# A helical minibinder at the surface of a DUF4303 protein

The target was a DUF4303 domain-containing protein from Bacteroidota. Its binding site spanned helices, strands and loops, mixing acidic side chains with aromatic and aliphatic ones.

Target sequence: MVYILLNYWEDNNFLKALEHTKAENMTEKNKFIESSYHKFKNAITEINDDATKDIYAVSFWYFEEDDDLRFPTILVSYNTNANYKEQILKASNNKEAKWNYAYWLQDFIGQIGGREDELLKNWFKSTPYFYSENENEKMFENNEIFEKIIEQGSEFCEDFIEEIILLTKRLFSEKVILNKFGKNIPILVHELEYGDGSTDLTLNSNPKGVADEFIEWVQNPRQIL

Starting binder, 93 residues: MDSKKEKKKAKKALLLIRRYIEEHISKGNPSPLEKFRKEIGFSEEEFELMLRRNRSRLRYLINEYEEKYKSDGSDPDAVKFFKALFELAEKAK

This is the structural model for those sequences.
Amino acid sequence: MVYILLNYWEDNNFLKALEHTKAENMTEKNKFIESSYHKFKNAITEINDDATKDIYAVSFWYFEEDDDLRFPTILVSYNTNANYKEQILKASNNKEAKWNYAYWLQDFIGQIGGREDELLKNWFKSTPYFYSENENEKMFENNEIFEKIIEQGSEFCEDFIEEIILLTKRLFSEKVILNKFGKNIPILVHELEYGDGSTDLTLNSNPKGVADEFIEWVQNPRQIL
Amino acid sequence: MDSKKEKKKAKKALLLIRRYIEEHISKGNPSPLEKFRKEIGFSEEEFELMLRRNRSRLRYLINEYEEKYKSDGSDPDAVKFFKALFELAEKAK
């Protein structure tokens, strides 16, 4: 009787220890994700309420700071109908003035990732893609190291982008966008270049139909030009 | 898959361009774009494609180097090189 109860108690403690170990292995990534969600949410909610009436889209601009694959970055901004109307005279057509990021305000209201983000650095270090500063400095001396760094850094950046898609979905599902703007406006998740497949980040992160005008423009730019 | 491989190639090309510019600035000896292309191992078609995929980034790099190396009337050699790359990217479109 006592022996059976002691074995049950020990099995429960083992399962709890195993779950704790798994949680610790995911800790650095989850710290980055939760911190980044709050940064996105705060950037959106802190927009002046009077300005929200003229905002038609938000930009999550993805790049790697200093072209360094260890430092994937999102800068947050938005565009307004007032700026769109000013840019029509400079763009080749109305759709370009509306959706080409080159014509947007780029008044940044938030950032996640980049060189100053310690949680990002801790996450990178915890991944199988990690490479040291010494390896990074030596990549141009050795082509095998260069190829390794490009491969590993690119995998980390792909994981970063996948989490940005999920964070963007979460902003919509937790009604952060709806509550702030009175409707779901698009969040463009994008790079500077709109190459083949470049709309997938935005498509996969926004509710169905919300970003259709942007997606259609990127996919068919010549129909107006 | 092919899109993922093309992005990695474009990133590789951008890092090699950036490294070349940093070395060019320190050495002061310009190299012809044709020689540079061959040194980084790209065919003419691959090079033009990679320049197109980096077109907006090249424009930002021009601005970055203009700010970093403020000149008193003429473009620094690094800025001239990025402008030449940008012109090739514009022609490839």

Binder helix 1 ran past the target's Glu158, Phe146 and Phe140, while helix 3 lay against the target's Trp61, Leu192 and Glu193. Both helices reached the target loop carrying Asp67.

All structures and outcomes here came from comparing computer predictions, and none was measured. Each mutant was made from the best design so far, called the parent, and every replacement was in the binder.

## Where helices 1 and 3 met the target

The first mutant had serine in place of Lys7 and proline in place of Lys11, both in helix 1. Predicted binding was far weaker. In the parent, these lysines formed salt bridges with target Glu191 and Glu64, respectively, and Lys11 also rested against target Leu69. The mutant could not be placed reliably on the target. Lost charges, a helix disrupted by proline, or both may have been responsible.

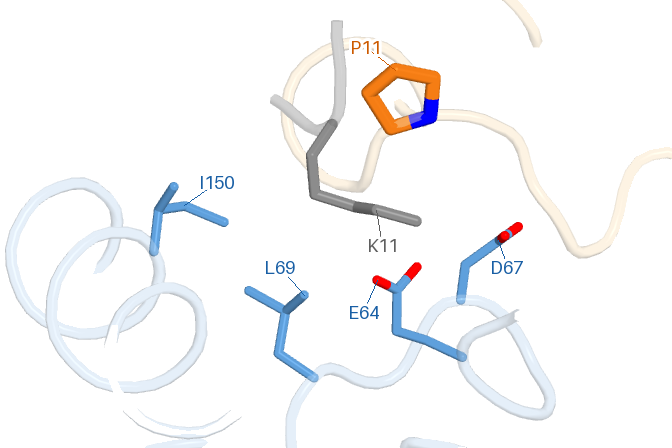
Proline in place of Lys11 near target Glu64, Asp67 and Leu69, with the old side chain gray, the new one orange and target residues blue. Here and below, any dashes link polar atoms that lie close in one sampled model; the text goes by what most predictions agree on, which may be fewer bonds.

Tyrosine in place of Arg19 in helix 1, with asparagine in place of Arg55 in helix 3, was predicted to be neutral, so the parent stayed. Tyrosine lay against target Phe140 as arginine had. Position 55 lost its backbone hydrogen bond to target Glu193, and binder Leu14 eased away from target Asp67, at no evident net cost.

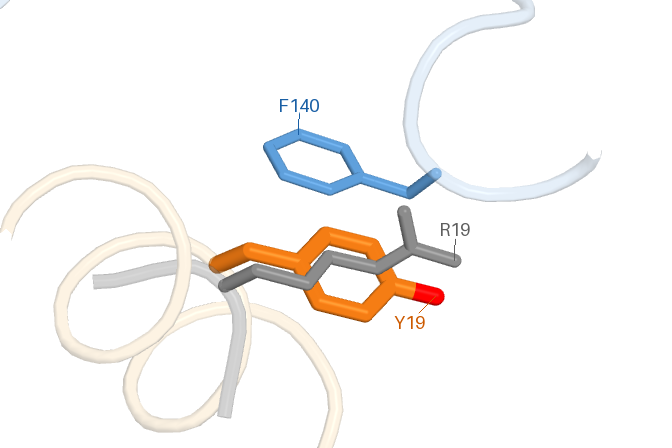
Tyrosine in place of Arg19 beside target Phe140.

Lysine in place of Arg53 and alanine in place of Arg55, both in helix 3, strengthened predicted binding, and this mutant became the parent. Position 53 only grazed target Glu193 before and after, while position 55 gave up its backbone hydrogen bond to that residue. Elsewhere, binder Lys11 gained a hydrogen bond to the backbone of target Asp67, so the benefit may have been indirect.

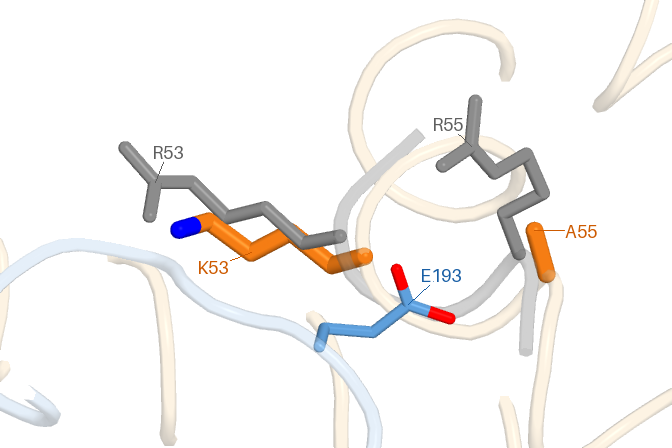
Alanine in place of Arg55 and lysine in place of Arg53 near target Glu193.

With lysines in place of Arg52 and Leu61 in helix 3, predicted binding was much weaker. Arg52 had made no consistent target contact and Leu61 had only brushed target Asp67, yet the mutant had no dependable binding position. A charge in place of a hydrophobic leucine may have disturbed the binder's own packing.

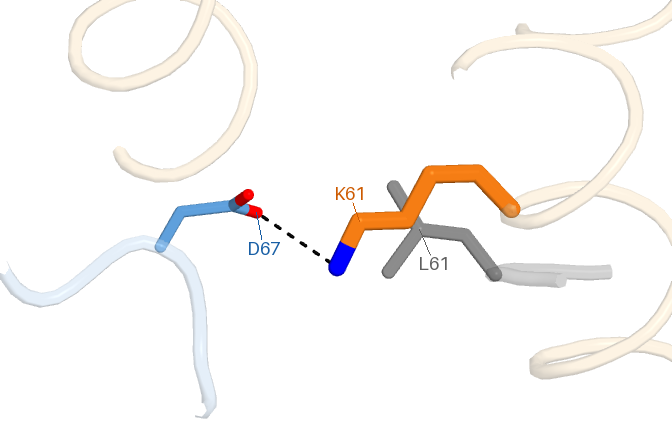
Lysine in place of Leu61 near target Asp67.

Serine in place of Lys12 in helix 1, together with asparagine in place of Leu61, was predicted to be deleterious. Lys12 had lain against target Phe146 and paired with Glu147, whereas the short serine touched only target Ile150. Asn61 gained a hydrogen bond to target Asp67, but binder Lys11 traded its contacts with target Asp67 and Leu69 for a salt bridge to Glu191. The gains apparently did not repay the losses.

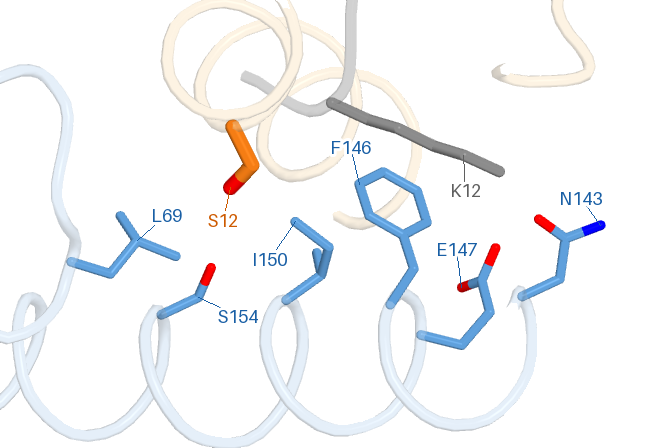
Serine in place of Lys12 among target Phe146, Glu147 and Ile150.

Aspartate in place of Lys7 and valine in place of Leu16, both in helix 1, weakened predicted binding. The salt bridge to target Glu191 vanished, as expected when an acid replaces a base, and binder Lys4 lost its bridge to target Glu158. Leu16 had covered target Phe140 and Phe146, but the smaller valine reached only Phe140. Either replacement could have done the harm.

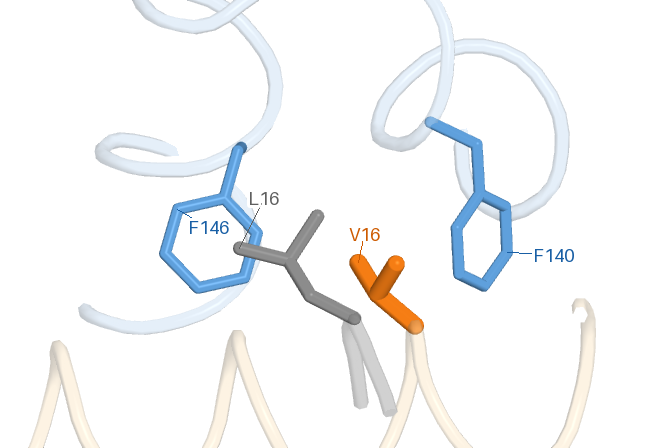
Valine in place of Leu16 beside target Phe140 and Phe146.

## Around the target's Glu193 and Phe140

Asparagine in place of Lys53, on its own, was predicted to be strongly deleterious. No trustworthy bound arrangement emerged, although the lysine had scarcely touched target Glu193. So faint a contact did not explain so large an effect.

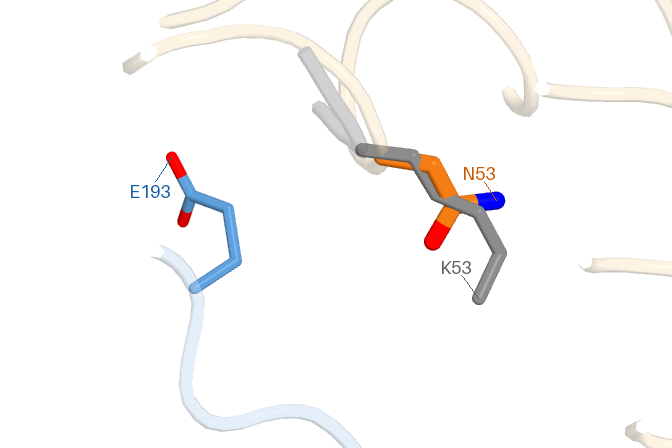
Asparagine in place of Lys53 near target Glu193.

Histidine in place of Arg19, also alone, was predicted to be beneficial and was carried forward. Both side chains lay against target Phe140. A compact, largely uncharged ring may have suited that aromatic surface better than a long, charged arginine.

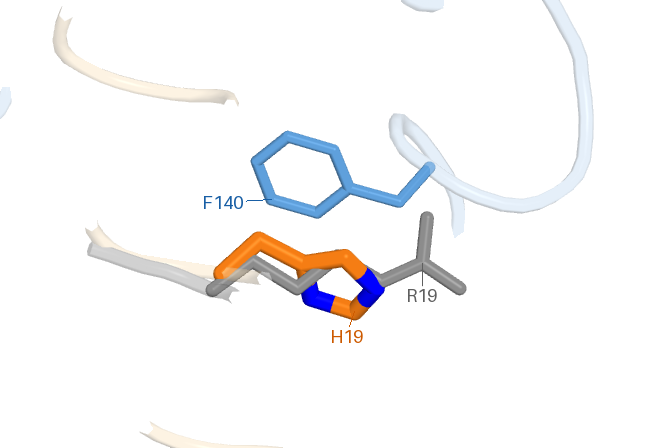
Histidine in place of Arg19 beside target Phe140.

Lysine in place of Arg57 in helix 3 gave weaker predicted binding. It kept the salt bridge to target Asp67 and added a hydrogen bond from its backbone to target Glu193. Binder Arg18 gained a hydrogen bond to the backbone of target Asp66, while binder Lys11 lost its own to the backbone of Asp67. These exchanges offered no clear reason for the decline.

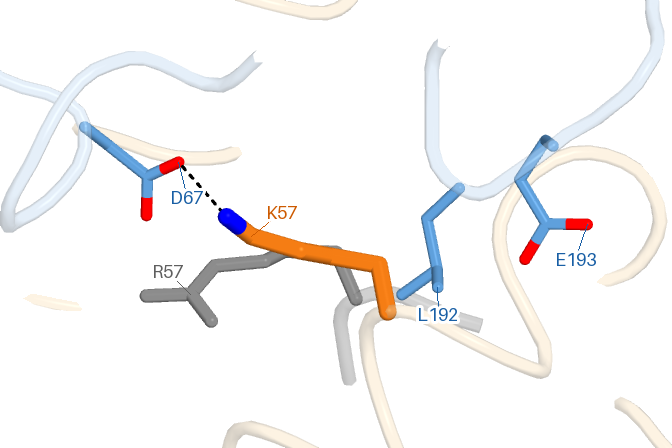
Lysine in place of Arg57 with target Asp67, Leu192 and Glu193.

The next mutant carried alanine in place of Phe36 in helix 2 and serine in place of Arg57. Its predicted binding was stronger, making it the new parent. Serine gave up the salt bridge to target Asp67 but hydrogen-bonded to target Glu193 through both backbone and side chain, a natural role for a hydroxyl beside a carboxylate. Binder Lys12 also gained a hydrogen bond to target Asn143. Position 36 had no lasting target contact, though an effect through the fold remained possible.

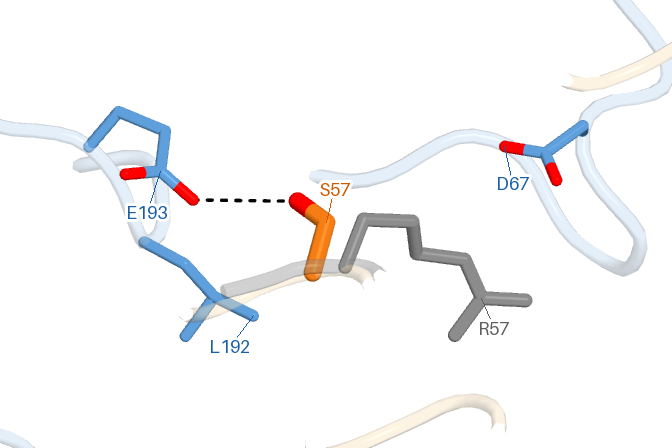
Serine in place of Arg57 with target Asp67, Leu192 and Glu193.

Isoleucine in place of Ala55 and methionine in place of Ser57 left predicted binding about the same, and neither was kept. Methionine retained the backbone hydrogen bond to target Glu193 but lacked serine's hydroxyl. Ile55 added a backbone bond to the same glutamate, perhaps making up the difference.

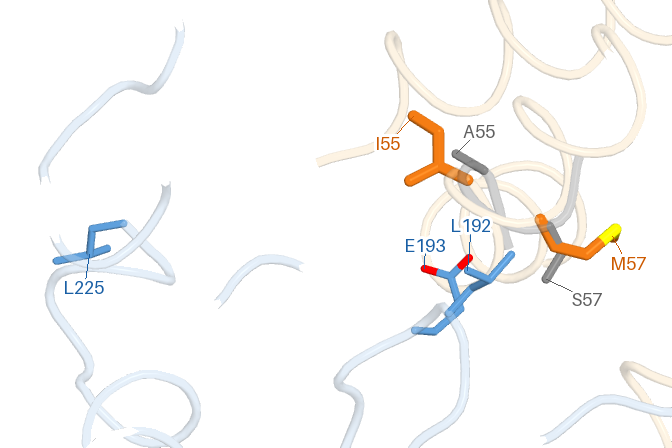
Methionine in place of Ser57 and isoleucine in place of Ala55 near target Leu192 and Glu193.

## The charged side chains of helix 1

Alanine in place of Lys7 with proline in place of Arg18 was predicted to be highly deleterious. The pair removed side chains that had formed salt bridges with target Glu191 and Asp67, and the binder's placement became uncertain. Proline also lacks the amide hydrogen needed within a helix, so helix 1 itself may have suffered.

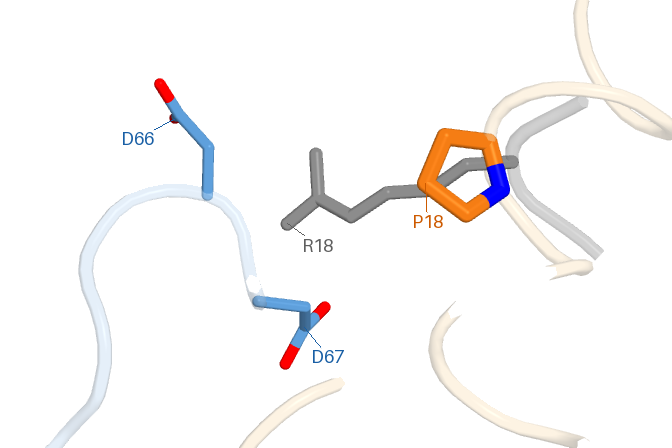
Proline in place of Arg18, overlaid on the parent's pose beside target Asp66 and Asp67.

A mutant with arginine in place of Lys4 and asparagine in place of Lys8 was predicted to bind more weakly. Position 4 switched its salt bridge from target Glu158 to Glu151 and Glu155. Position 8 exchanged a salt bridge with target Glu151 for hydrogen bonds to Glu151 and Ser154, and packed less extensively. A short, neutral amide may have served this acidic stretch less well, although the two replacements were not tested separately.

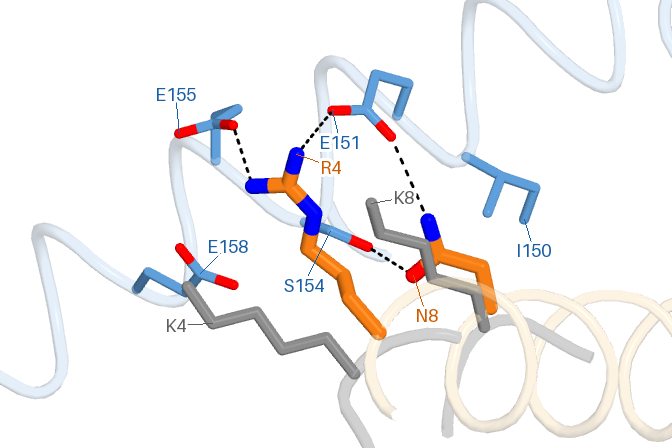
Asparagine in place of Lys8 and arginine in place of Lys4 facing target Glu151, Ser154, Glu155 and Glu158.

## The middle of helix 1 and the target's aromatic patch

Phenylalanine in place of Leu14 and isoleucine in place of Leu15 were together predicted to be beneficial, and both passed into the parent. Position 14 still only skimmed target Asp67. Ile15 stayed against target Asp67 and Phe140 but left Phe146, while binder Arg18 gained a hydrogen bond to the backbone of target Asp66. The reshaped hydrophobic pair may have seated the helix better.

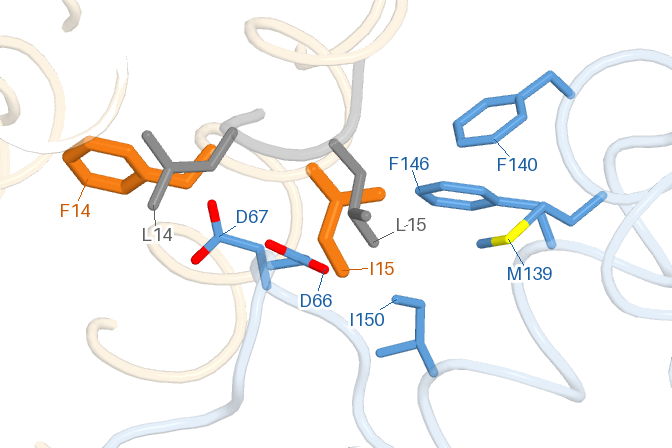
Isoleucine in place of Leu15 and phenylalanine in place of Leu14 near target Asp66, Asp67, Phe140 and Phe146.

With leucine in place of Lys12 and phenylalanine in place of His19, predicted binding was far weaker. Leucine kept the packing against target Phe146 and Ile150 but lost the salt bridge to Glu147, and phenylalanine met target Phe140 as histidine had. These modest changes neither explained the size of the drop nor showed which replacement caused it.

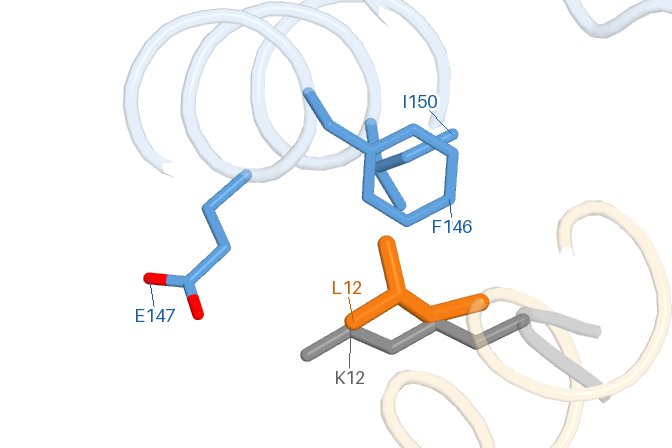
Leucine in place of Lys12 beside target Phe146, Glu147 and Ile150.

Glutamine in place of Phe14, a single replacement, was predicted to be severely deleterious. Neither side chain did more than graze target Asp67, though binder Lys8 lost its packing against target Ile150. A hydrophobic residue at position 14 may have supported the binder's own structure in a way that polar glutamine could not.

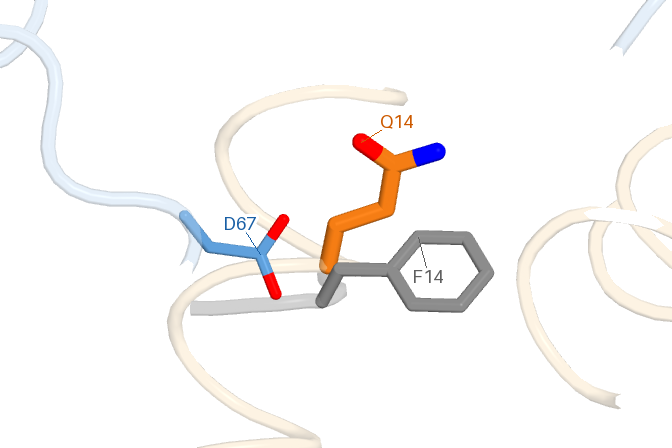
Glutamine in place of Phe14 near target Asp67.

Isoleucine in place of His19, with lysine in place of Ser57, was predicted to be neutral, and the parent was retained. Isoleucine still lay on target Phe140, while lysine traded serine's side-chain hydrogen bond to target Glu193 for a salt bridge to Asp67. Binder Ile15 and Leu16 both left Phe140, with Ile15 moving onto target Met139 and Phe146. Gains and losses seemed to cancel.

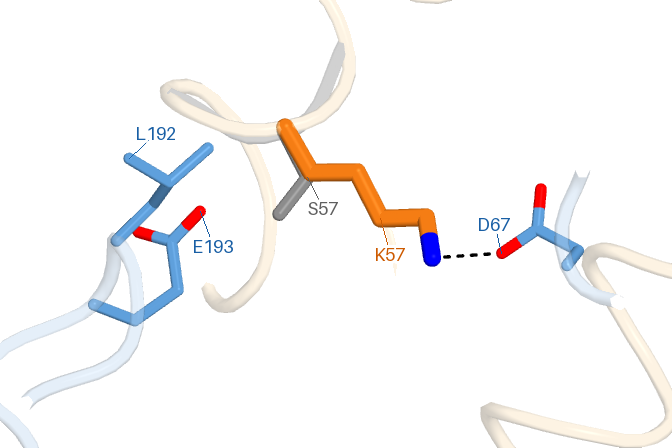
Lysine in place of Ser57 with target Asp67, Leu192 and Glu193.

Valine in place of Lys12, again with lysine in place of Ser57, made predicted binding stronger, and both were kept. Valine held on to target Phe146 and Ile150 without the salt bridge to Glu147. Lys57 paired with target Asp67 and retained the backbone hydrogen bond to Glu193. A compact hydrophobic side chain plausibly suited the nonpolar patch, but valine was never tested alone.

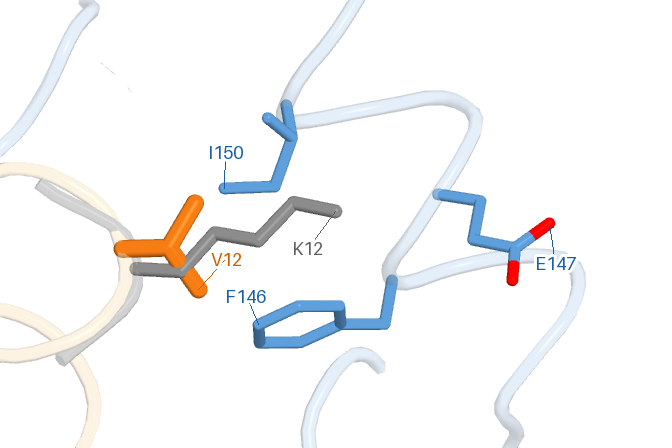
Valine in place of Lys12 beside target Phe146, Glu147 and Ile150.

## The interface as a whole

That mutant was the best design overall, with far stronger predicted binding than the start. It differed from the starting binder by Val12, Phe14, Ile15, His19, Ala36, Lys53, Ala55 and Lys57.

Final sequence: MDSKKEKKKAKVAFILIRHYIEEHISKGNPSPLEKARKEIGFSEEEFELMLRKNASKLRYLINEYEEKYKSDGSDPDAVKFFKALFELAEKAK

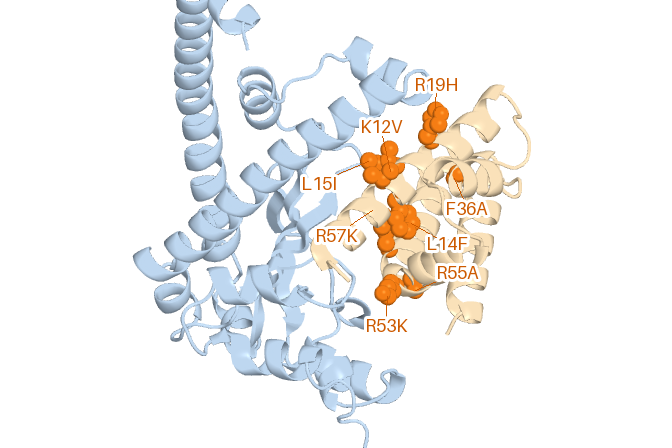
The final complex, with the target pale blue, the binder pale orange and side chains that differ from the start as orange spheres.

The predictions favored a helix 1 that matched both characters of the site. Its Lys4, Lys7, Lys8, Lys11 and Arg18 supplied positive charges for target Glu158, Glu191, Glu151, Glu64 and Asp67, respectively. Its aliphatic Val12, Ile15 and Leu16 covered the target's Phe140, Phe146 and Ile150 patch, and histidine was preferred to arginine at position 19.

On helix 3, the favored design used small, polar Ser56 to hydrogen-bond with the target's Leu192 and Glu193 loop, and aromatic Tyr60 to cover target Trp61 and Leu192, though neither was varied. Binder position 57 could offer either a hydroxyl to target Glu193 or a positive charge to Asp67, with the outcome depending on the accompanying replacements.

The predictions disfavored mutants that put proline in helix 1, removed the charge of Lys7 or Lys8, made Leu61 polar, or combined Leu12 with Phe19, although all of this evidence came from paired replacements. Single replacements showed that binder residues at the fringe of the interface mattered too: predicted binding strongly favored hydrophobic phenylalanine over glutamine at position 14, and lysine over asparagine at position 53.